Tuning a nanobody against a pentatricopeptide repeat protein

A surface that mixes oily and charged side chains poses a double problem: a binder must shield the nonpolar groups from water without burying a charge that has no partner. The site considered here, on a pentatricopeptide repeat-containing protein from Petrosaviidae, was of this kind, with phenylalanine, methionine and leucine lying alongside glutamate and arginine on helices and their adjoining loops. The binder was a nanobody, a single antibody domain with three binding loops, CDR1 to CDR3. Every structure described was predicted, and every outcome was computed from such structures rather than measured.

Target sequence: MTEDAMKLFREMSQWGCSPGAETYLVLIRSLYQAARLSEGDEMIGFLRSAGFSDSLNRKAYYGFIKILCGIERVDHAMKIFRMMKGYGHAPGIKTYDLLISKLAVHNQGERANALFKEAVARGVPVSPNVYKVDPRYVKVKKKKEENKRETLPEKMARKRRRLKKLRLSFVKKPKPARRFI

Starting nanobody: DVQLVESGGGSVQAGGSLRLSCAASGKTPKFFAAGWFRQAPGKEREGVAAGIRIGGLTYYADSVKGRFTVSLDNAENTVYLQMNSLKPEDTALYYCAAALPPIPNPLSPSSYAYWGQGTQVTVSS

This is the structural model for those sequences.
Amino acid sequence: MTEDAMKLFREMSQWGCSPGAETYLVLIRSLYQAARLSEGDEMIGFLRSAGFSDSLNRKAYYGFIKILCGIERVDHAMKIFRMMKGYGHAPGIKTYDLLISKLAVHNQGERANALFKEAVARGVPVSPNVYKVDPRYVKVKKKKEENKRETLPEKMARKRRRLKKLRLSFVKKPKPARRFI
Amino acid sequence: DVQLVESGGGSVQAGGSLRLSCAASGKTPKFFAAGWFRQAPGKEREGVAAGIRIGGLTYYADSVKGRFTVSLDNAENTVYLQMNSLKPEDTALYYCAAALPPIPNPLSPSSYAYWGQGTQVTVSS
């Protein structure tokens, strides 16, 4: 039981005031942060019952997944990932990068590769800097590079850009996610 | 459909105690709120005590504060009412109720969608 959860319910007070969507979202994040996973899941359902389903957007789901990954509950993060897809919310690059890297760190390379293949199939450009590919899946990384350059002129342009990139690669810099969170 | 089943009603002398319990049957979703309502003959159904399961908030009618305690079992989807220092005016048919959000007034019958059939509580002088 978290201080935020108690504050939220006090605000549902004797004065007949109903909590808004952000109040439910704060509570869900607080429950997940406290590792109260089933209660977090239930509160998502309660948010929908209250008529606030539109607030469960891509950004909200990413926030839940990030918290669950941060407390090392990766299987539950995957549950919420499946939930977001089931409700029609396409995961963005930040969500895929986060889950793929967490699965890889936890020695779940087959699951990480499955998510990588899913992201590629959906056209989501998963960052090569996010996880180490299991050697059994090196072909996928090679195919990704080839898909970007298929003709000889495109190969030569890629080579020239690669040389510029090597000049700039001595400091690791993650790409800013412009369209995704 | 969801069915709520009350138990623990009965007859008791003034000053006595009773404990009501209410369980949801079957594969019911866990409720957000649950509470107890009562109706004496010829009177309107009134809120007695209610609780929000997550967070542990409770609400009581003024007439029962300090005497009655509502509690919710998060694991079993069960709500209890401990009734102490019972008075003859507590005599009524007691109903369990449960709801999903929104809950505009936890002690209002109109906030609740799911109801039990009631259990009789009779308090003799």

Residues are numbered sequentially along each chain, not by an antibody convention. Each mutation was made in the nanobody, and each mutant was compared with the reference, meaning the best design up to that point, initially the starting sequence.

The first mutation was Phe32 to Met, in CDR1, where the ring lay against the target's Phe9, Met43 and Phe46. The mutant ranked far lower. It could not be placed on the target with confidence, so no new contacts could be read. Methionine is also nonpolar, but a flexible chain probably substitutes poorly for a flat ring among aromatic neighbors.

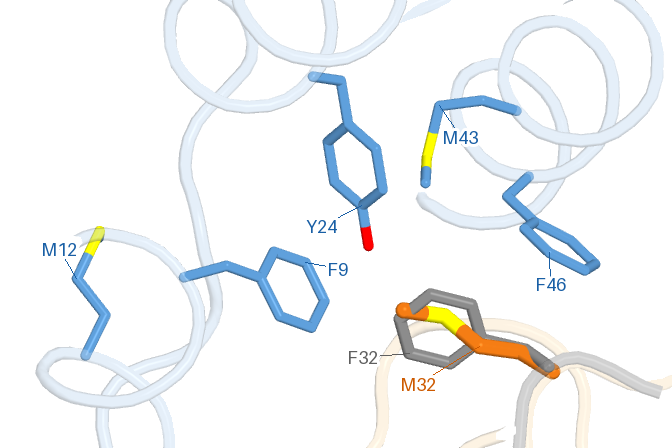
Phe32 to Met near target Phe9, Met43 and Phe46, with the old side chain gray, the new one orange and target residues blue. These views use one predicted model apiece and draw its polar contacts as dashes; a bond that most other predictions lack is treated as absent in the text.

In CDR2, Arg53 formed a salt bridge with the target's Glu42. Changing Arg53 to Asn was predicted to destabilize the complex severely, and the model offered no reliable arrangement of the two proteins. Asparagine is short and neutral, so a loss of reach, charge or both may have been responsible.

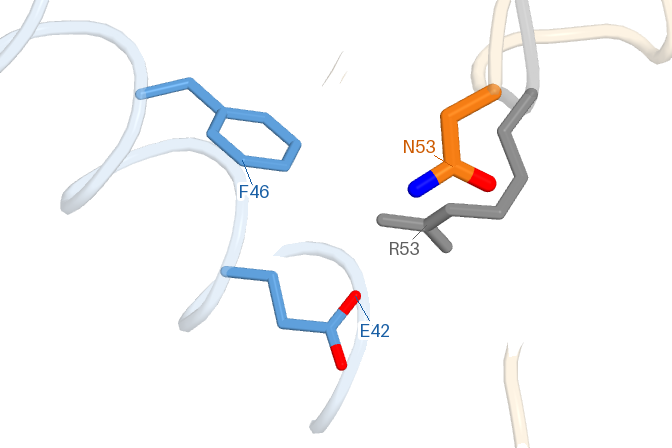
Arg53 to Asn beside target Glu42 and Phe46.

Arg53 to Leu placed a hydrocarbon at the same position facing Glu42. This mutant also fell far below the reference and had no dependable binding geometry. Nonpolar bulk alone apparently could not replace arginine.

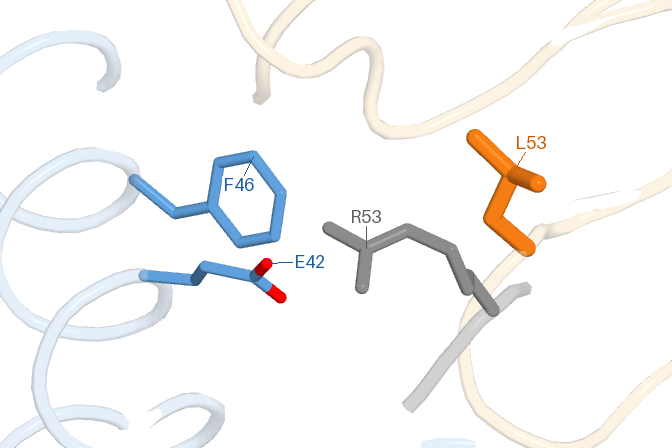
Arg53 to Leu, shown with target Glu42 and Phe46.

Leu57, also in CDR2, rested against the target's Arg10. Mutating Leu57 to Phe gave a much lower rank and left the nanobody's placement uncertain. The larger, stiffer side chain may not have fitted the interface as it then stood, though no contacts were available to test that idea.

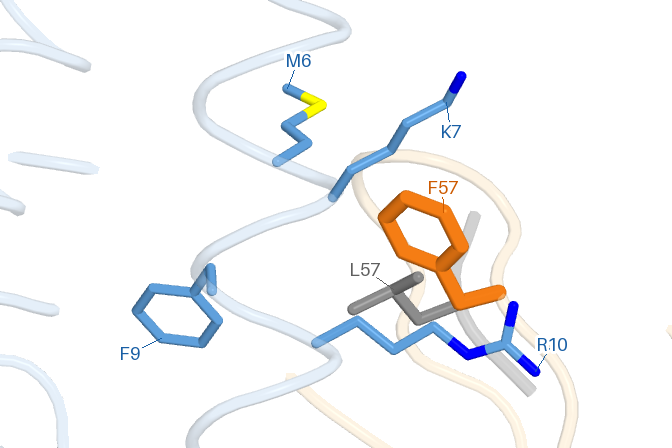
Leu57 to Phe near target Met6, Phe9 and Arg10.

Arg53 to Lys kept the positive charge that paired with Glu42. The predicted result was a large destabilization, with no trustworthy model of the complex. Charge alone was therefore insufficient, which suggested a role for the length of arginine or its broad, flat guanidinium group.

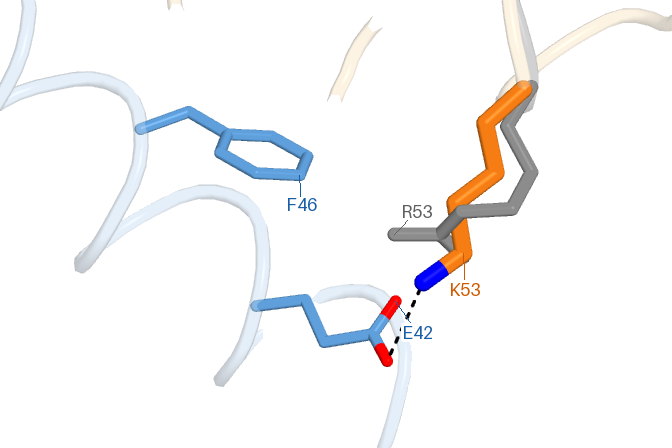
Arg53 to Lys alongside target Glu42 and Phe46.

Ile54 of CDR2 nestled among the target's Leu31, Glu39, Met43 and Phe46. With Ile54 changed to His, the design ranked far lower and no convincing bound structure emerged. A polar imidazole ring was probably ill suited, in both shape and chemistry, to this largely oily patch.

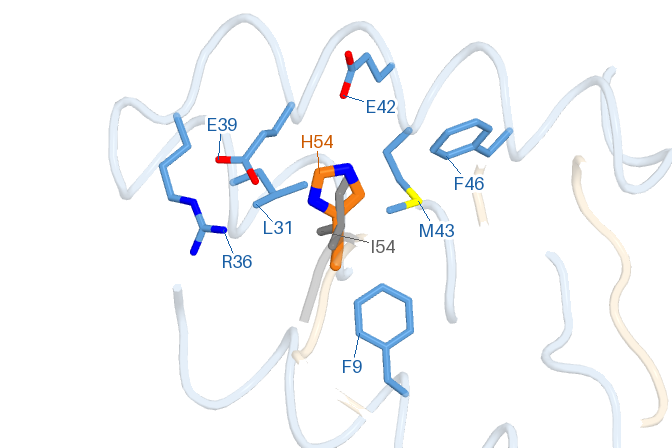
Ile54 to His, with the mutant laid onto the earlier design's pose, among target Leu31, Glu39, Met43 and Phe46.

In CDR3, Pro102 only grazed the target's Ser18, Ser49 and Ala50. Pro102 to Ala was predicted to destabilize the complex greatly, and the docking became unreliable. Such faint contacts did not explain the loss. Possibly alanine gave up the backbone restraint of proline while offering too little side chain in return.

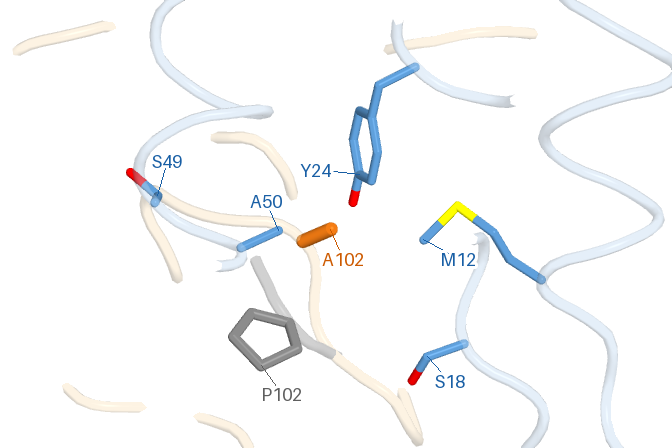
Pro102 to Ala, with the mutant overlaid on the earlier design's pose, near target Ser18, Ser49 and Ala50.

Ile52 to Leu exchanged one isomer for another at a CDR2 position that leaned on the target's Phe9. The rank dropped sharply, and the mutant found no well-defined position on the target. Because size and hydrophobicity were preserved, the likely difference was shape: isoleucine branches closer to the backbone.

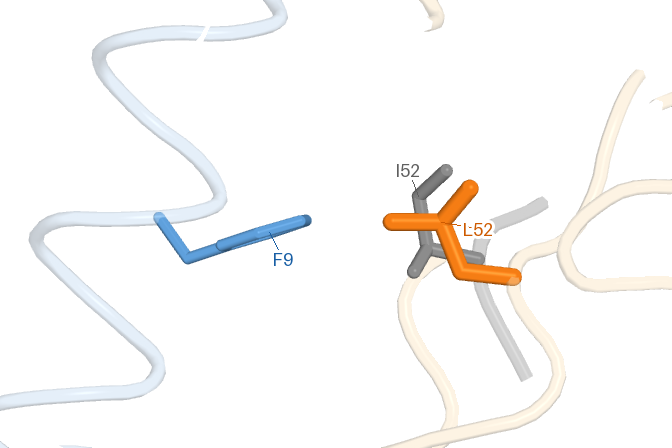
Ile52 to Leu next to target Phe9.

Tyr59 of CDR2 made only glancing contact with the target's Ser13 and Gln14. Tyr59 to Pro ranked far below the reference, again without a credible complex. Proline removes a backbone NH and restricts the chain, so it may have distorted the strand leading out of the loop.

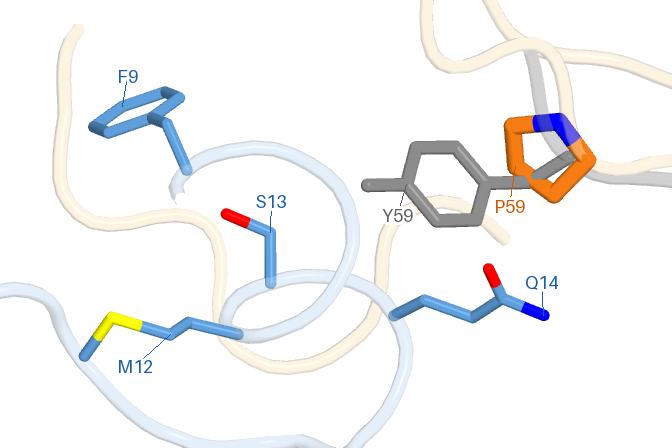
Tyr59 to Pro near target Phe9, Met12, Ser13 and Gln14.

Pro102 to Met put a long, flexible side chain at the CDR3 position that skimmed Ser18, Ser49 and Ala50. This mutation was predicted to stabilize the complex, and the mutant became the reference. Met102 reached the target's Phe9, Pro19, Tyr24, Leu27 and Met43, and its backbone formed a hydrogen bond to Tyr24. Filling this nonpolar pocket, which alanine would be too short to do, probably outweighed the loss of proline.

Other contacts shifted as well. The nanobody's Arg53 gave up its salt bridge and lay against target Phe46, while its Gly55 gained a backbone hydrogen bond to Glu39. Its Ile54 lost target Glu39 and gained Met6, and its Phe32 lost Met43.

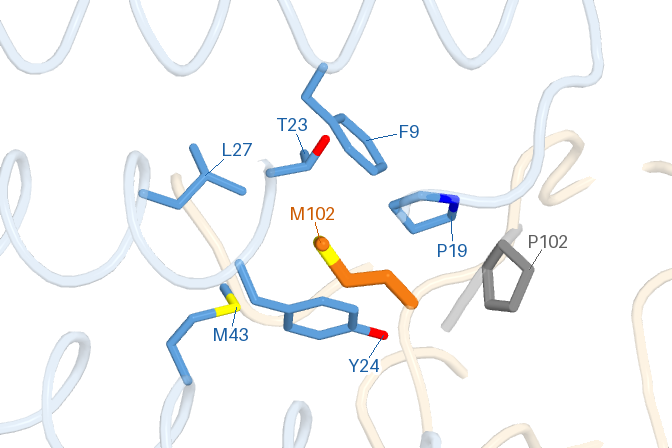
Pro102 to Met, with the old binder laid onto the new pose, among target Phe9, Pro19, Tyr24, Leu27 and Met43.

In the Met102 reference, Leu100 of CDR3 brushed the target's Phe46 and Ser49. Leu100 to Tyr ranked lower. The tyrosine touched the same residues just as lightly. Elsewhere, nanobody Ile54 gained packing on target Glu39 and Phe46, but Lys30 lost its packing on Glu42 and Arg53 lost its own on Phe46. The bulkier ring may have unsettled its neighbors without finding useful contacts.

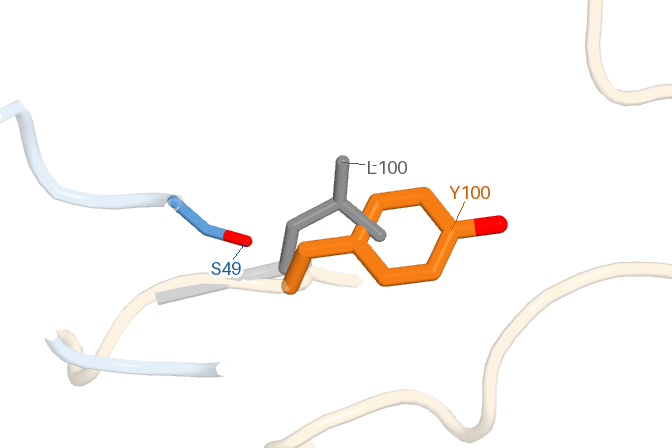
Leu100 to Tyr beside target Ser49.

Asn105, further along CDR3, had no consistent contact with the target. Mutating Asn105 to Ser left the rank essentially unchanged, and asparagine was retained. The serine came only marginally within reach of the target's Ser13 and Gly16, so exchanging these small polar groups probably altered little.

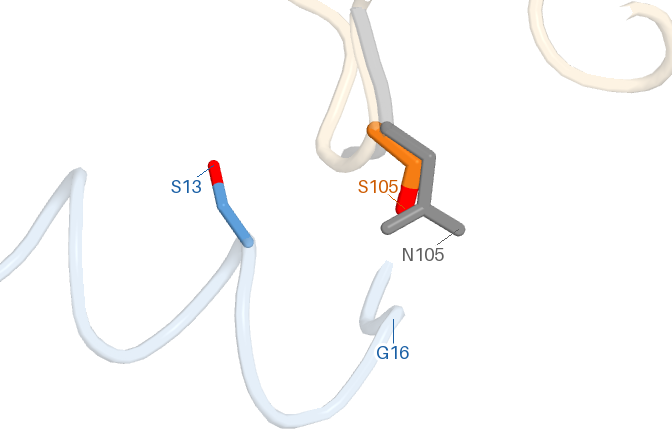
Asn105 to Ser near target Ser13 and Gly16.

Arg53 to Tyr introduced an aromatic ring where the arginine now lay against target Phe46. A large destabilization was predicted, and the binding mode could not be resolved. Asparagine, leucine, lysine and tyrosine had thus all fared badly here. Since this reference lacked the Arg53 salt bridge, that bond could not be the whole explanation; arginine's combination of reach, flatness and charge may have mattered more.

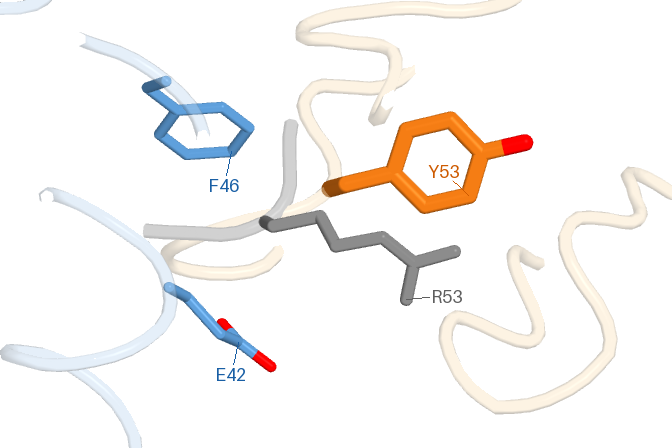
Arg53 to Tyr, with target Glu42 and Phe46.

Tyr59 at this stage made slight contact with the target's Phe9. Tyr59 to Asn ranked about level with the reference and was not carried forward. Asn59 had no lasting target contact, while nanobody Ile54 gained packing on Glu39 and Phe46. The ring apparently contributed little in this arrangement, consistent with the proline mutant having suffered from a backbone effect.

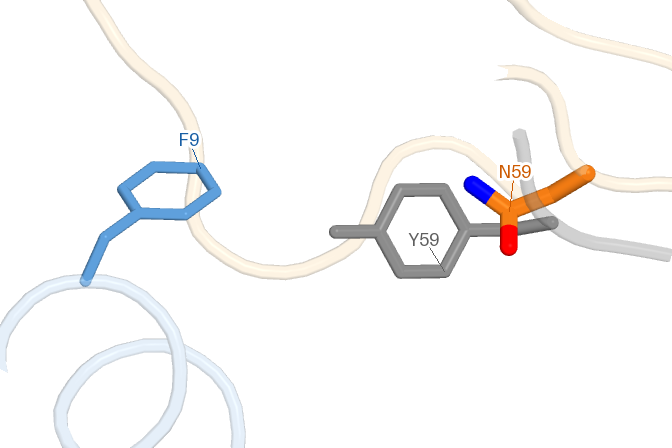
Tyr59 to Asn near target Phe9.

Leu57 to Phe was then made in the Met102 background, where the leucine rested on the target's Met6. The mutant ranked higher and became the new reference. Phe57 spanned the target's Met6, Phe9 and Arg10. Nanobody Phe32 and Ile52 both gained contact with target Met12, and Ile54 traded Met6 for Phe9, although Pro104 lost its packing on Gly16 and its backbone hydrogen bond to Ser13.

The broader ring probably covered more nonpolar surface. The same mutation had ranked far lower in the starting design, so its benefit depended on Met102, perhaps because that residue had reseated the nanobody in a way that left room for the ring.

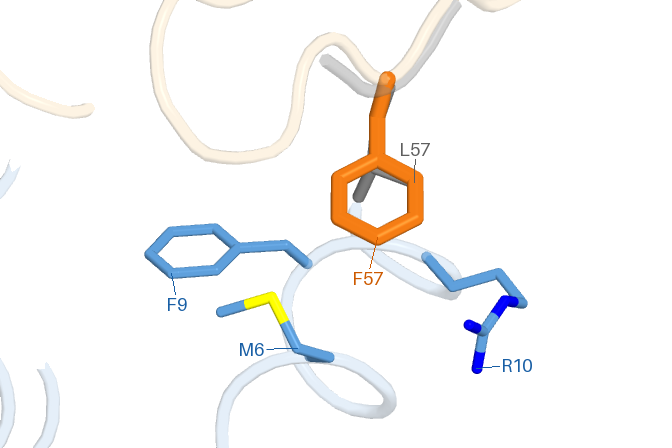
Leu57 to Phe with target Met6, Phe9 and Arg10.

Lys30 of CDR1 lay against the target's Glu42 and formed a salt bridge with it. Lys30 to Arg made no appreciable difference to predicted stability, so lysine stayed. Arg30 preserved both the packing and the bridge, suggesting that either long, positive side chain could serve here.

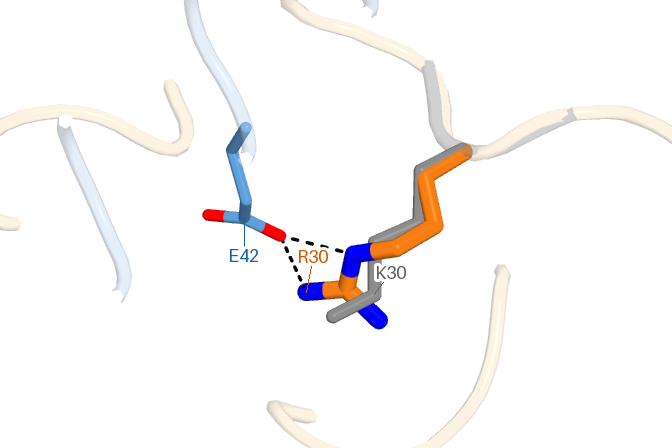
Lys30 to Arg beside target Glu42, with the old binder laid onto the new pose.

In the reference carrying Phe57 and Met102, Tyr59 formed a hydrogen bond to the backbone of target Phe9 and packed against Met12. Tyr59 to Gln ranked lower and was not kept. Gln59 held no stable contact. Nanobody Phe32 and Ile52 lost target Met12 and Ile54 lost Phe9, while Pro104 regained Gly16. Tyrosine had seemed dispensable when it scarcely touched the target, but it now probably helped to hold this nonpolar cluster together.

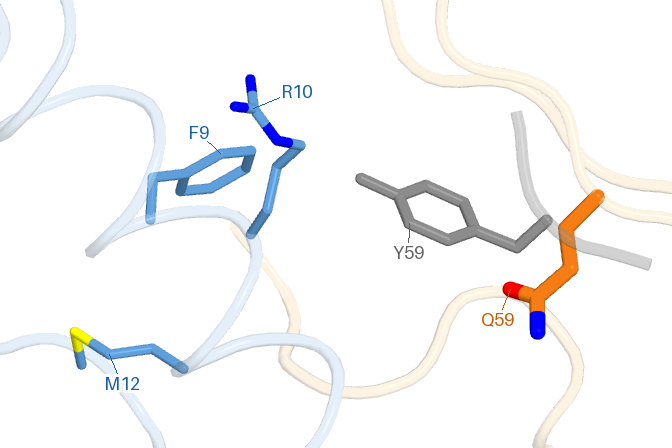
Tyr59 to Gln near target Phe9, Arg10 and Met12.

The best design overall carried Pro102 to Met and Leu57 to Phe. It ranked far higher than the starting nanobody, and its interface was predicted with confidence.

Final nanobody: DVQLVESGGGSVQAGGSLRLSCAASGKTPKFFAAGWFRQAPGKEREGVAAGIRIGGFTYYADSVKGRFTVSLDNAENTVYLQMNSLKPEDTALYYCAAALPMIPNPLSPSSYAYWGQGTQVTVSS

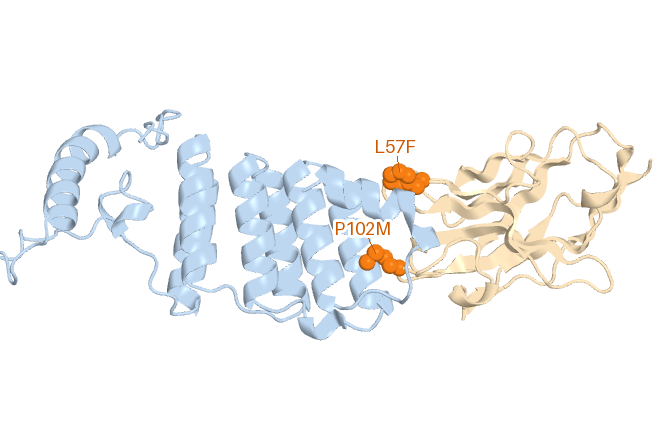
The whole final complex, with the target pale blue, the nanobody pale orange and the side chains that differ from the start as orange spheres.

The predictions favored close nonpolar packing around the target's Phe9, Met12, Met43 and Phe46. On the nanobody, this meant an aromatic ring at position 32, isoleucine at 52 and 54, and methionine at 102 reaching into the pocket lined by the target's Trp15, Pro19, Tyr24 and Leu27. With Met102 present, they favored phenylalanine at 57 and, alongside it, tyrosine at 59. At the acidic edge, target Glu42 was suited by lysine or arginine at position 30, and Glu39 by a hydrogen bond from the Gly55 backbone. Position 53 was best left as arginine, while 105 tolerated either small polar residue examined.

The predictions disfavored a polar ring at 54, tyrosine at 100, alanine at 102 and proline at 59. They also argued against trusting seemingly conservative exchanges at 32, 52 and 53, or assuming that a mutation would behave alike in different backgrounds.